Researcher: The target is a post-transcriptional regulator from Paenibacillaceae, with this sequence: MDSTIEEMDGQELEEAIELLCCSKAEELRLVGYEHVTSKDVWNCISHKYEKHGVPQLHQLVNDILSLKATSFMNYMTLSAYRGSSF

The starting nanobody, numbered sequentially along its chain, is: QVQLVETGGGLVQPGGSLRLSCTASGFNFFLFAMNWVRQAPGKGLEWLSGIGGISGTIYYADSVKGRFTISRDNAKNTLYLQMNSLQPDDTAVYFCARGGRPGRIRDFDYWGQGTQVTVSS

Co-folded model of the target and the binder:
């Protein structure tokens, strides 16, 4: 039994996570959010953990895969208000 | 609001050492790659070193390999650069920069204001 998962290159891991974010961004674009980027998805997902510390890898992957358009748009709306300083 | 604040710059004699710090706030520091970049007077930006967020993988430009050491303390949201054997050519403003994507450590989206390092006798 090969235990390569424990020996996986850290670069390969981060590239896989980036690919998941790209795939989710494409999904969101297909449902009508035409300007969504993988960076937007990453910011949305990483924000979730600000108060909870370091997520486990499987939790991070599941959160990216399960991110729904409504949850994403709620994040983008709140971030615009907070960042804009009405 | 992402903030990056560099400290630890100053005047140092040739051959000396300095340790720079970059304190981060407004984001989950652990998840983001972090980098050091410098700009010498009248020159363009030079990437020096980076450290992956999730992976912790460390990279150095050839120009500083062996003299500079990057590290991070995720519990303190702080990035470090230990600079040894400093020479006048190392005189520059040193910036902390956040990599905006997990798979691209050198795709910088936020920068600090920089800290001046001057190496002269």
């Amino acid at each position: 039994m090969d235990s390569t998962i424990e020996e996986m290159d850290g670069q390969e891991l981060e590239e896989a996570i980036e690919l998941l974010c790209c795939s989710k961004a494409e999904e969101l674009r297909l449902v009508g959010y035409e300007h969504v980027t993988s960076k937007d998805v990453w910011n949305c997902i990483s924000h979730k953990y600000e108060k909870h510390g370091v997520p486990q890898l499987h939790q991070l992957v599941n959160d990216i895969l399960s991110l729904k358009a409504t949850s994403f748009m709620n994040y983008m709306t709140l971030s615009a208000y907070r960042g804009s300083s009405f | 609001q992402v903030q990056l604040v560099e400290t630890g710059g100053g005047l140092v004699q040739p051959g000396g050492s300095l340790r720079l710090s970059c304190t981060a706030s407004g984001f989950n520091f652990f998840l983001f790659a972090m980098n050091w970049v410098r700009q010498a007077p009248g020159k363009g930006l030079e990437w020096l070193s980076g450290i992956g967020g999730i992976s912790g993988t460390i990279y150095y430009a050839d120009s500083v390999k062996g003299r500079f050491t990057i590290s991070r303390d995720n519990a303190k949201n702080t990035l470090y650069l230990q600079m040894n054997s400093l020479q006048p050519d190392d005189t520059a403003v040193y910036f902390c920069a956040r990599g905006g994507r997990p798979g691209r450590i050198r795709d910088f989206d936020y920068w600090g204001q920089g800290t001046q390092v001057t190496v002269s006798s």

Modeller: All structures and outcomes here are model predictions, not experimental findings.

Researcher: What does Gly53Asn do in the binder's CDR2?

Modeller: The modelled interaction gets weaker. Gly53 hydrogen-bonds through its backbone to target Glu14, whereas the asparagine candidate has no reliable pose. The loop may need glycine's small size or backbone freedom here.

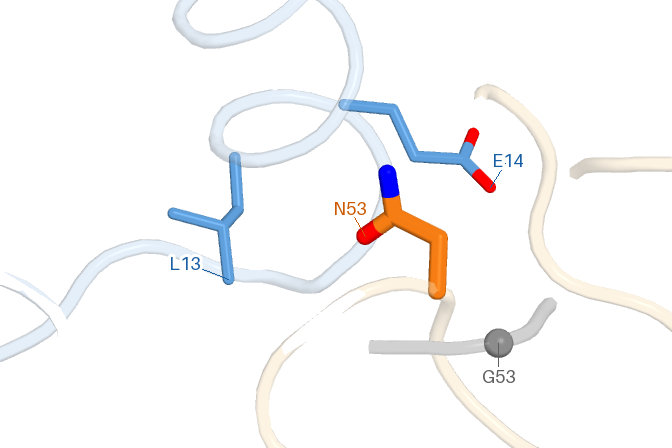
Gly53Asn is shown with the old residue gray, the new one orange, and target Leu13 and Glu14 blue. In every panel, a dashed line is a polar contact in that particular model; the text goes by what most predictions agree on, which may be fewer bonds.

Researcher: What about Ser55Ile, in the same loop?

Modeller: That candidate is less likely to bind than the starting design, by the model. Ser55 rests against target Gly10 and hydrogen-bonds to Glu14 through both backbone and side chain. The candidate's placement is uncertain, but isoleucine has no hydroxyl to offer that carboxylate, a plausible cost.

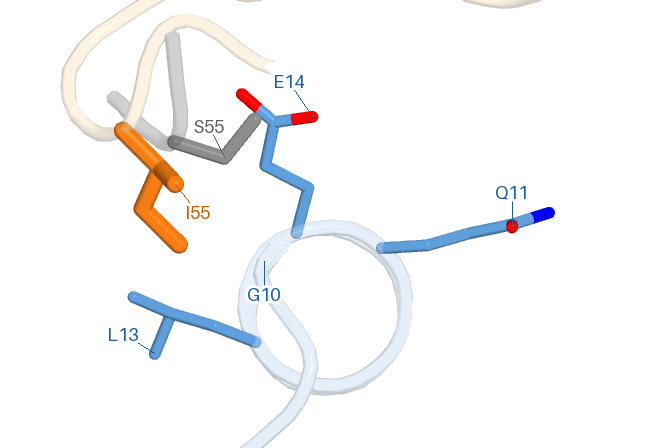
Ser55Ile is overlaid on the earlier pose beside target Gly10, Gln11 and Glu14.

Researcher: And Phe27Arg, in CDR1?

Modeller: It weakens the modelled interaction. Phe27 only grazes target Glu50, so its contacts do not explain why the candidate lacks a dependable pose. The ring may help support CDR1 itself.

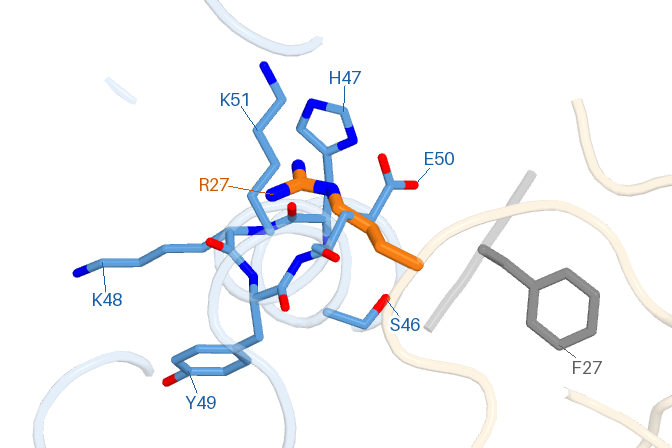
Phe27Arg is overlaid on the earlier pose near target Ser46, Tyr49 and Glu50.

Researcher: Back in CDR2, how does Ser55Asn fare?

Modeller: Binding becomes less likely, by the model, and no clear pose emerges. Asparagine can form hydrogen bonds, so polarity alone seems insufficient. Serine's short reach may be what places its hydroxyl against target Glu14.

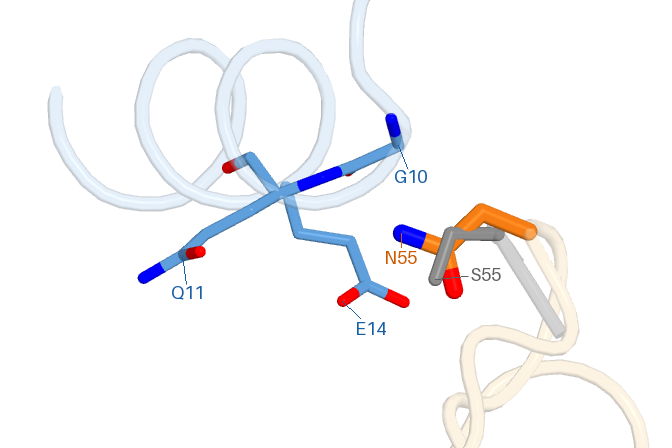
Ser55Asn is overlaid on the earlier pose beside target Gly10, Gln11 and Glu14.

Researcher: What happens with Phe32His in CDR1?

Modeller: The modelled interaction gets weaker, leaving the starting design as the current lead. Phe32 lies against target Trp42 and Ser46, while the histidine candidate cannot be placed with confidence. A smaller, more polar ring probably makes a poorer partner for tryptophan.

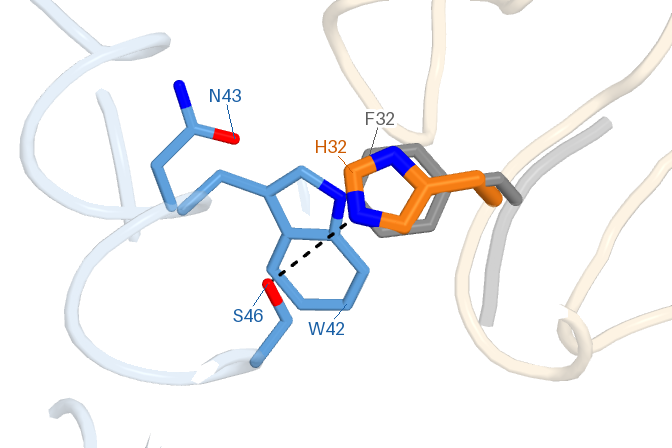
Phe32His is shown with target Trp42, Asn43 and Ser46.

Researcher: What does Arg101Leu do in CDR3?

Modeller: This candidate is more likely to bind, by the model, and becomes the current lead. Arginine sits against target Glu18 and Lys39; leucine keeps those contacts and adds Ser38 and Trp42. Removing a long, positive side chain beside Lys39 may be the benefit.

Elsewhere, binder Asn28 gains a hydrogen bond to the backbone of target Gly53, the backbone of binder Leu31 bonds to target Trp42, and binder Ser55 meets target Gln11. The binder's own Gly53 loses its bond to target Glu14.

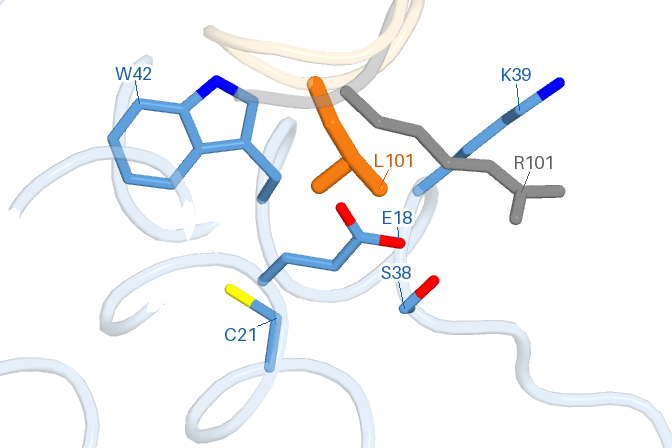
Arg101Leu is shown with target Glu18, Ser38, Lys39 and Trp42.

Researcher: Further along CDR3, what about Phe108Leu?

Modeller: The modelled interaction gets much weaker. Phe108 has no consistent target contact, yet the leucine candidate has no trustworthy pose. Direct contacts cannot explain this, though the ring may brace CDR3.

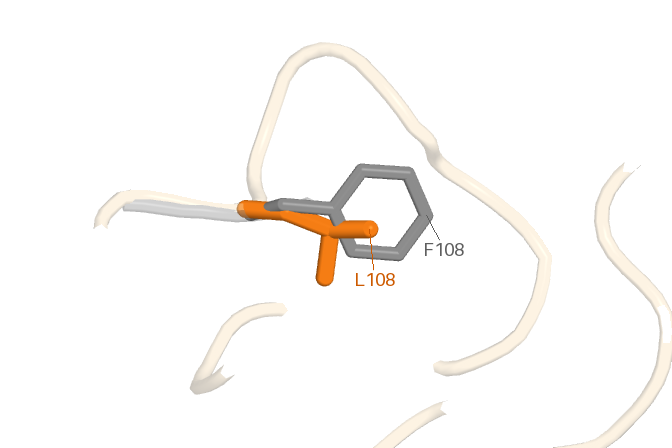
Phe108Leu is overlaid on the earlier pose, with no target residue close enough to draw.

Researcher: How do Gly26Glu, Asn28Ile and Phe30Leu fare together in CDR1?

Modeller: They strengthen the modelled interaction, and all three enter the current lead. Asn28 touches target Tyr49 and hydrogen-bonds to the target backbone at Tyr49, His52 and Gly53. Isoleucine gives up those bonds and lies across target Tyr49, Glu50 and Val54. Binder position 26 still only brushes Glu50, and position 30 loses its contact with Val54.

Binder Leu31 also shifts from target Pro55 to Val54, and binder Gly53 regains its bond to target Glu14. Nonpolar packing around Tyr49 and Val54 could explain the gain, but no single mutation can take the credit.

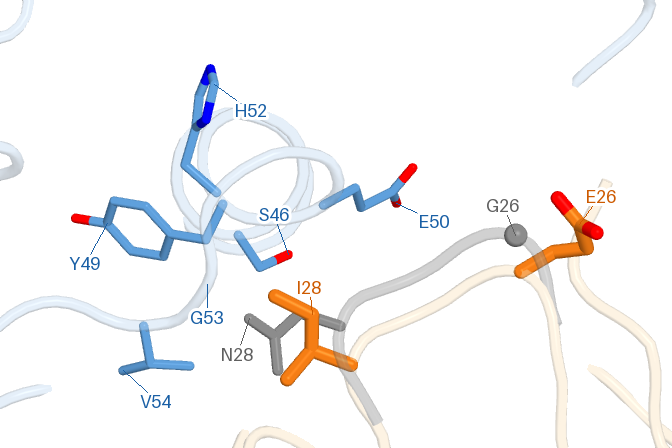
Asn28Ile and Gly26Glu are shown with target Tyr49, Glu50 and Val54.

Researcher: What about Glu26Tyr and Leu31Arg in CDR1, with Ile54Val in CDR2?

Modeller: By the model, that combination is far less likely to bind, and its pose is unresolved. In the current lead, Leu31 nestles against target Trp42, Ser46 and Val54, binder Ile54 meets target Leu13 and Glu14, and Glu26 hardly reaches the target. Putting a charge in Leu31's largely nonpolar site is a reasonable suspect, but the three effects cannot be separated.

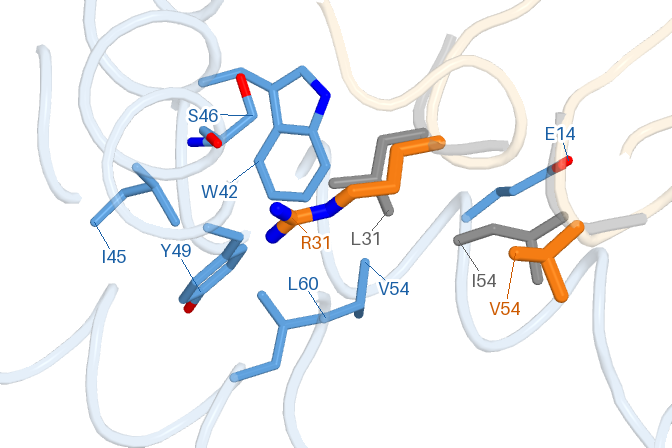
Leu31Arg and Ile54Val are overlaid on the earlier pose near target Glu14, Trp42, Ser46 and Val54.

Researcher: And Phe32Asn in CDR1?

Modeller: The modelled interaction weakens sharply, with no convincing pose. Asparagine has no ring to set against target Trp42 and Ser46. Together with the histidine result, this suggests a need for a large, nonpolar face.

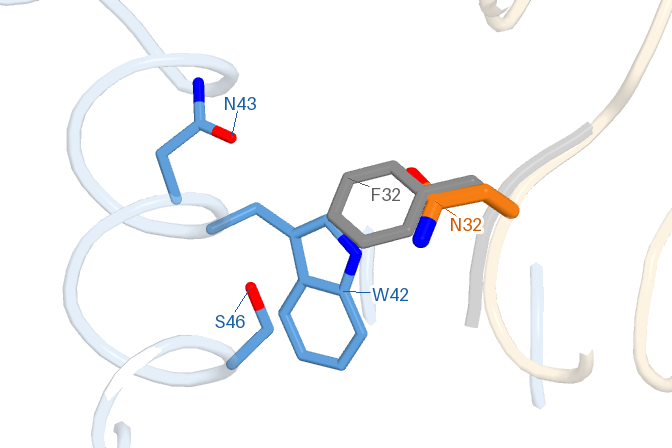
Phe32Asn is overlaid on the earlier pose beside target Trp42, Asn43 and Ser46.

Researcher: What follows from Gly103Pro in CDR3?

Modeller: It makes binding much less likely, by the model. Glycine only skims target Glu14, while proline presses against both Glu14 and Glu18. Added contact need not help: proline restricts the backbone and may distort the loop or crowd those carboxylates.

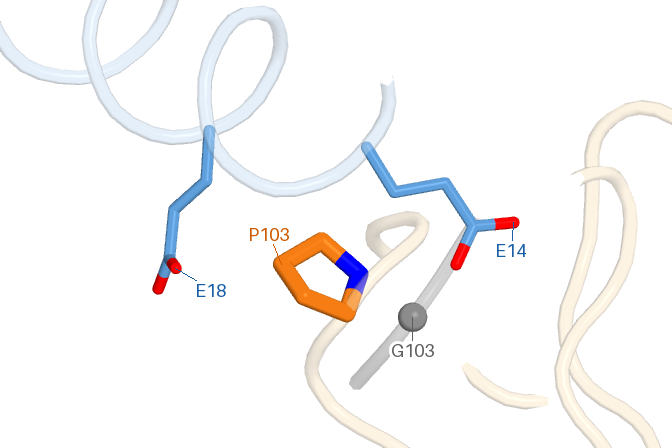
Gly103Pro is shown with target Glu14 and Glu18.

Researcher: How about Ile28Thr and Phe32Ile in CDR1, plus Gly56Lys in CDR2?

Modeller: The modelled interaction is far weaker, and the new contacts are uncertain. The mutations shrink Ile28, which covers target Tyr49, Glu50 and Val54, remove the ring beside target Trp42, and add a long, charged side chain where Gly56 scarcely meets target Glu14. Lost packing may contribute, though none of the mutations is isolated.

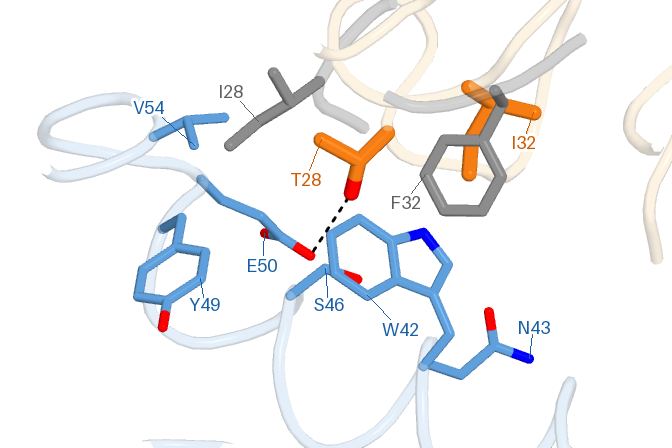
Ile28Thr and Phe32Ile are shown with target Trp42, Ser46, Tyr49, Glu50 and Val54.

Researcher: What if Leu101Arg restores the original CDR3 residue?

Modeller: That candidate is much less likely to bind, by the model. Leucine contacts target Glu18, Lys39 and Trp42, whereas arginine yields no settled pose. Its bulk or charge seems to suit this spot poorly with the altered CDR1 too.

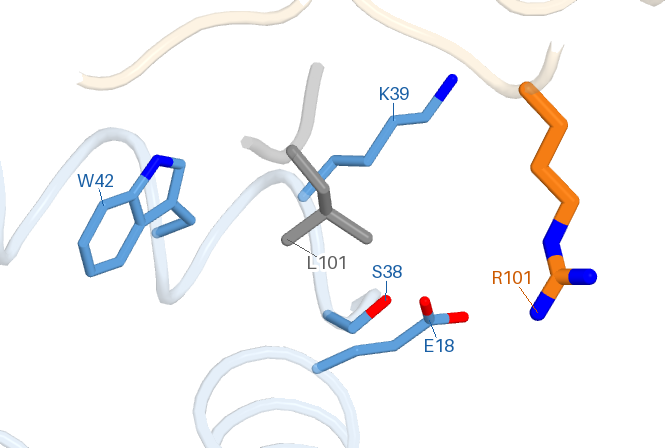
Leu101Arg is overlaid on the earlier pose near target Glu18, Lys39 and Trp42.

Researcher: What does Ile54Leu do in CDR2?

Modeller: The modelled interaction stays about the same, and the current lead keeps isoleucine. Both residues lie against target Leu13 and Glu14 and make the backbone hydrogen bond to Glu14. The exact branching appears to matter little.

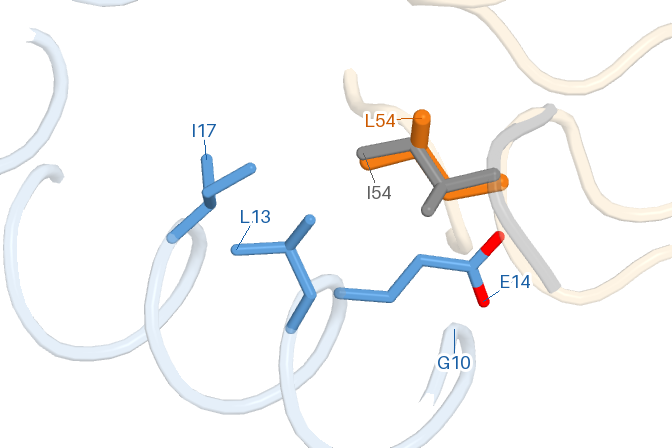
Ile54Leu is shown with target Leu13, Glu14 and Ile17.

Researcher: And Leu101Gly in CDR3?

Modeller: The modelled interaction gets stronger, making this the current lead. Glycine gives up leucine's packing against target Glu18, Lys39 and Trp42, retaining only a faint touch on Trp42. Meanwhile, binder Arg104 gains a hydrogen bond to target Ser38 and settles against Lys39, despite their like charges.

Glycine may provide the room or flexibility for that arrangement. Its advantage over leucine also suggests that leucine's earlier gain owes more to removing arginine than to nonpolar packing.

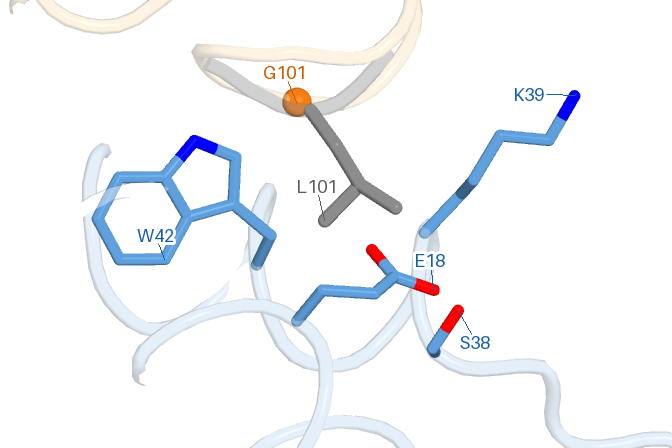
Leu101Gly is shown with target Glu18, Ser38, Lys39 and Trp42.

Researcher: How does Gly52Asn fare in CDR2?

Modeller: By the model, it is less likely to bind. Asparagine leans on target Glu14, which glycine hardly reaches, but binder Ile54 loses its packing there. Binder Ser55 and Asp107 also lose packing against target Gln11 and Lys39, respectively. The added bulk may push the binder out of register.

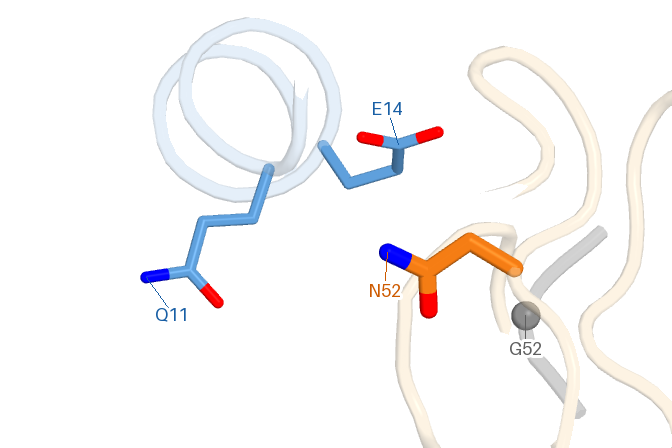
Gly52Asn is shown with target Gln11 and Glu14.

Researcher: What about Arg98Tyr, at the base of CDR3?

Modeller: It greatly weakens the modelled interaction. Arg98 hydrogen-bonds to target Asn43, and the tyrosine candidate has no reliable placement. A rigid ring probably cannot reproduce arginine's reach and bonding geometry.

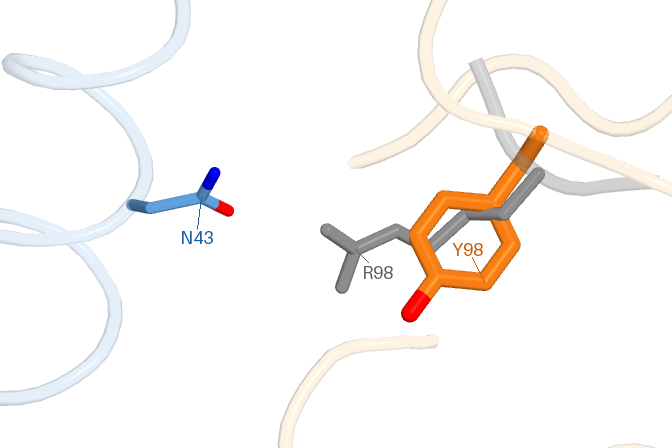
Arg98Tyr is overlaid on the earlier pose beside target Asn43.

Researcher: And Leu31Phe in CDR1?

Modeller: It is about as likely to bind, by the model, so leucine stays. Phenylalanine preserves the backbone bond to target Trp42 and the packing against Trp42, Ser46 and Val54. It also reaches target Tyr49, but binder Ile28 loses target Val54, and those changes may cancel.

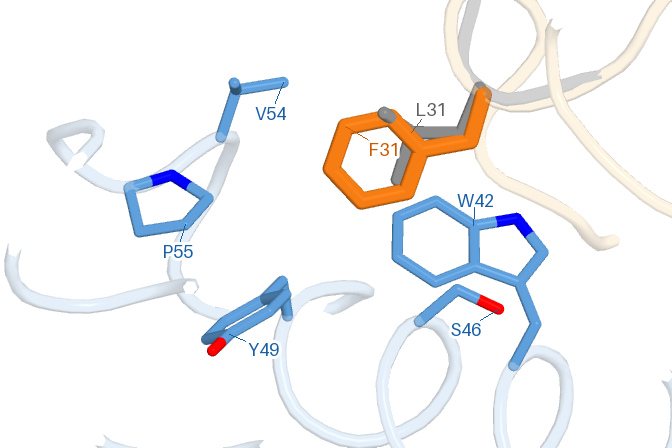
Leu31Phe is shown with target Trp42, Ser46, Tyr49 and Val54.

Researcher: What does Asp107Tyr do in CDR3?

Modeller: The modelled interaction becomes much weaker. Aspartate lies against target Lys39 and forms a salt bridge with it, whereas tyrosine makes only glancing contact. Binder Arg104 also loses its packing against Lys39. The negative charge may both hold that lysine and make a nearby arginine tolerable.

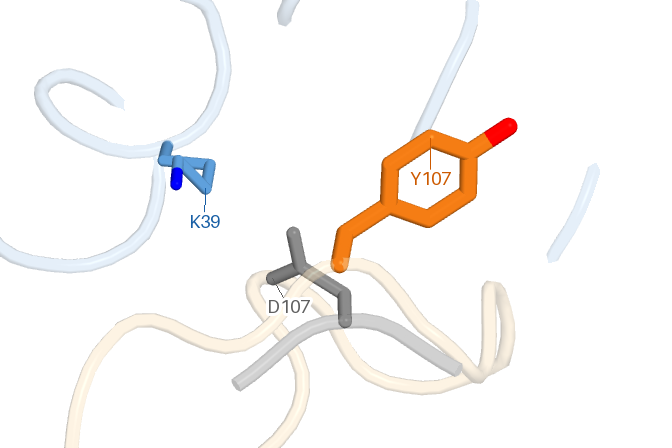
Asp107Tyr is shown with target Lys39.

Researcher: Which design comes out best overall?

Modeller: The one carrying Gly26Glu, Asn28Ile, Phe30Leu and Arg101Gly relative to the start. By the model, it is far more likely to bind than the starting nanobody. Its sequence is: QVQLVETGGGLVQPGGSLRLSCTASEFIFLLFAMNWVRQAPGKGLEWLSGIGGISGTIYYADSVKGRFTISRDNAKNTLYLQMNSLQPDDTAVYFCARGGGPGRIRDFDYWGQGTQVTVSS

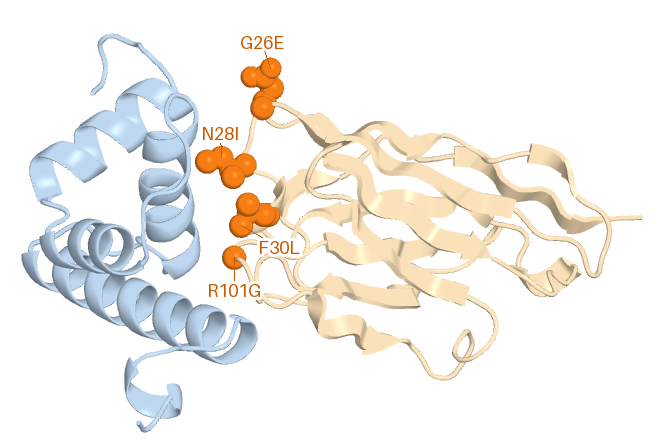
The final complex shows the target in pale blue and the binder in pale orange, with side chains that differ from the start as orange spheres.

Researcher: What does this target want from a binder?

Modeller: The predictions favor nonpolar CDR1 side chains over the target's Trp42, Ser46, Tyr49 and Val54. That means phenylalanine at binder position 32, leucine or phenylalanine at 31, and possibly isoleucine at 28, whose support comes only from combined mutations.

Around target Glu14, they favor a compact CDR2 offering hydrogen bonds, with glycines at 52 and 53, isoleucine or leucine at 54, and serine at 55.

In CDR3, they favor Arg98 for target Asn43, Asp107 for target Lys39, and glycines at 101 and 103. In that arrangement, binder Pro102 rests on target Glu14, Ile17 and Trp42, while binder Arg104 bonds to target Ser38 and forms a salt bridge with Glu18.

They argue against arginine at binder position 101, polar replacements for Phe32, and larger residues at 52, 53, 55 or 103. They also favor keeping binder Phe27 and Phe108, even though these make little or no contact with the target.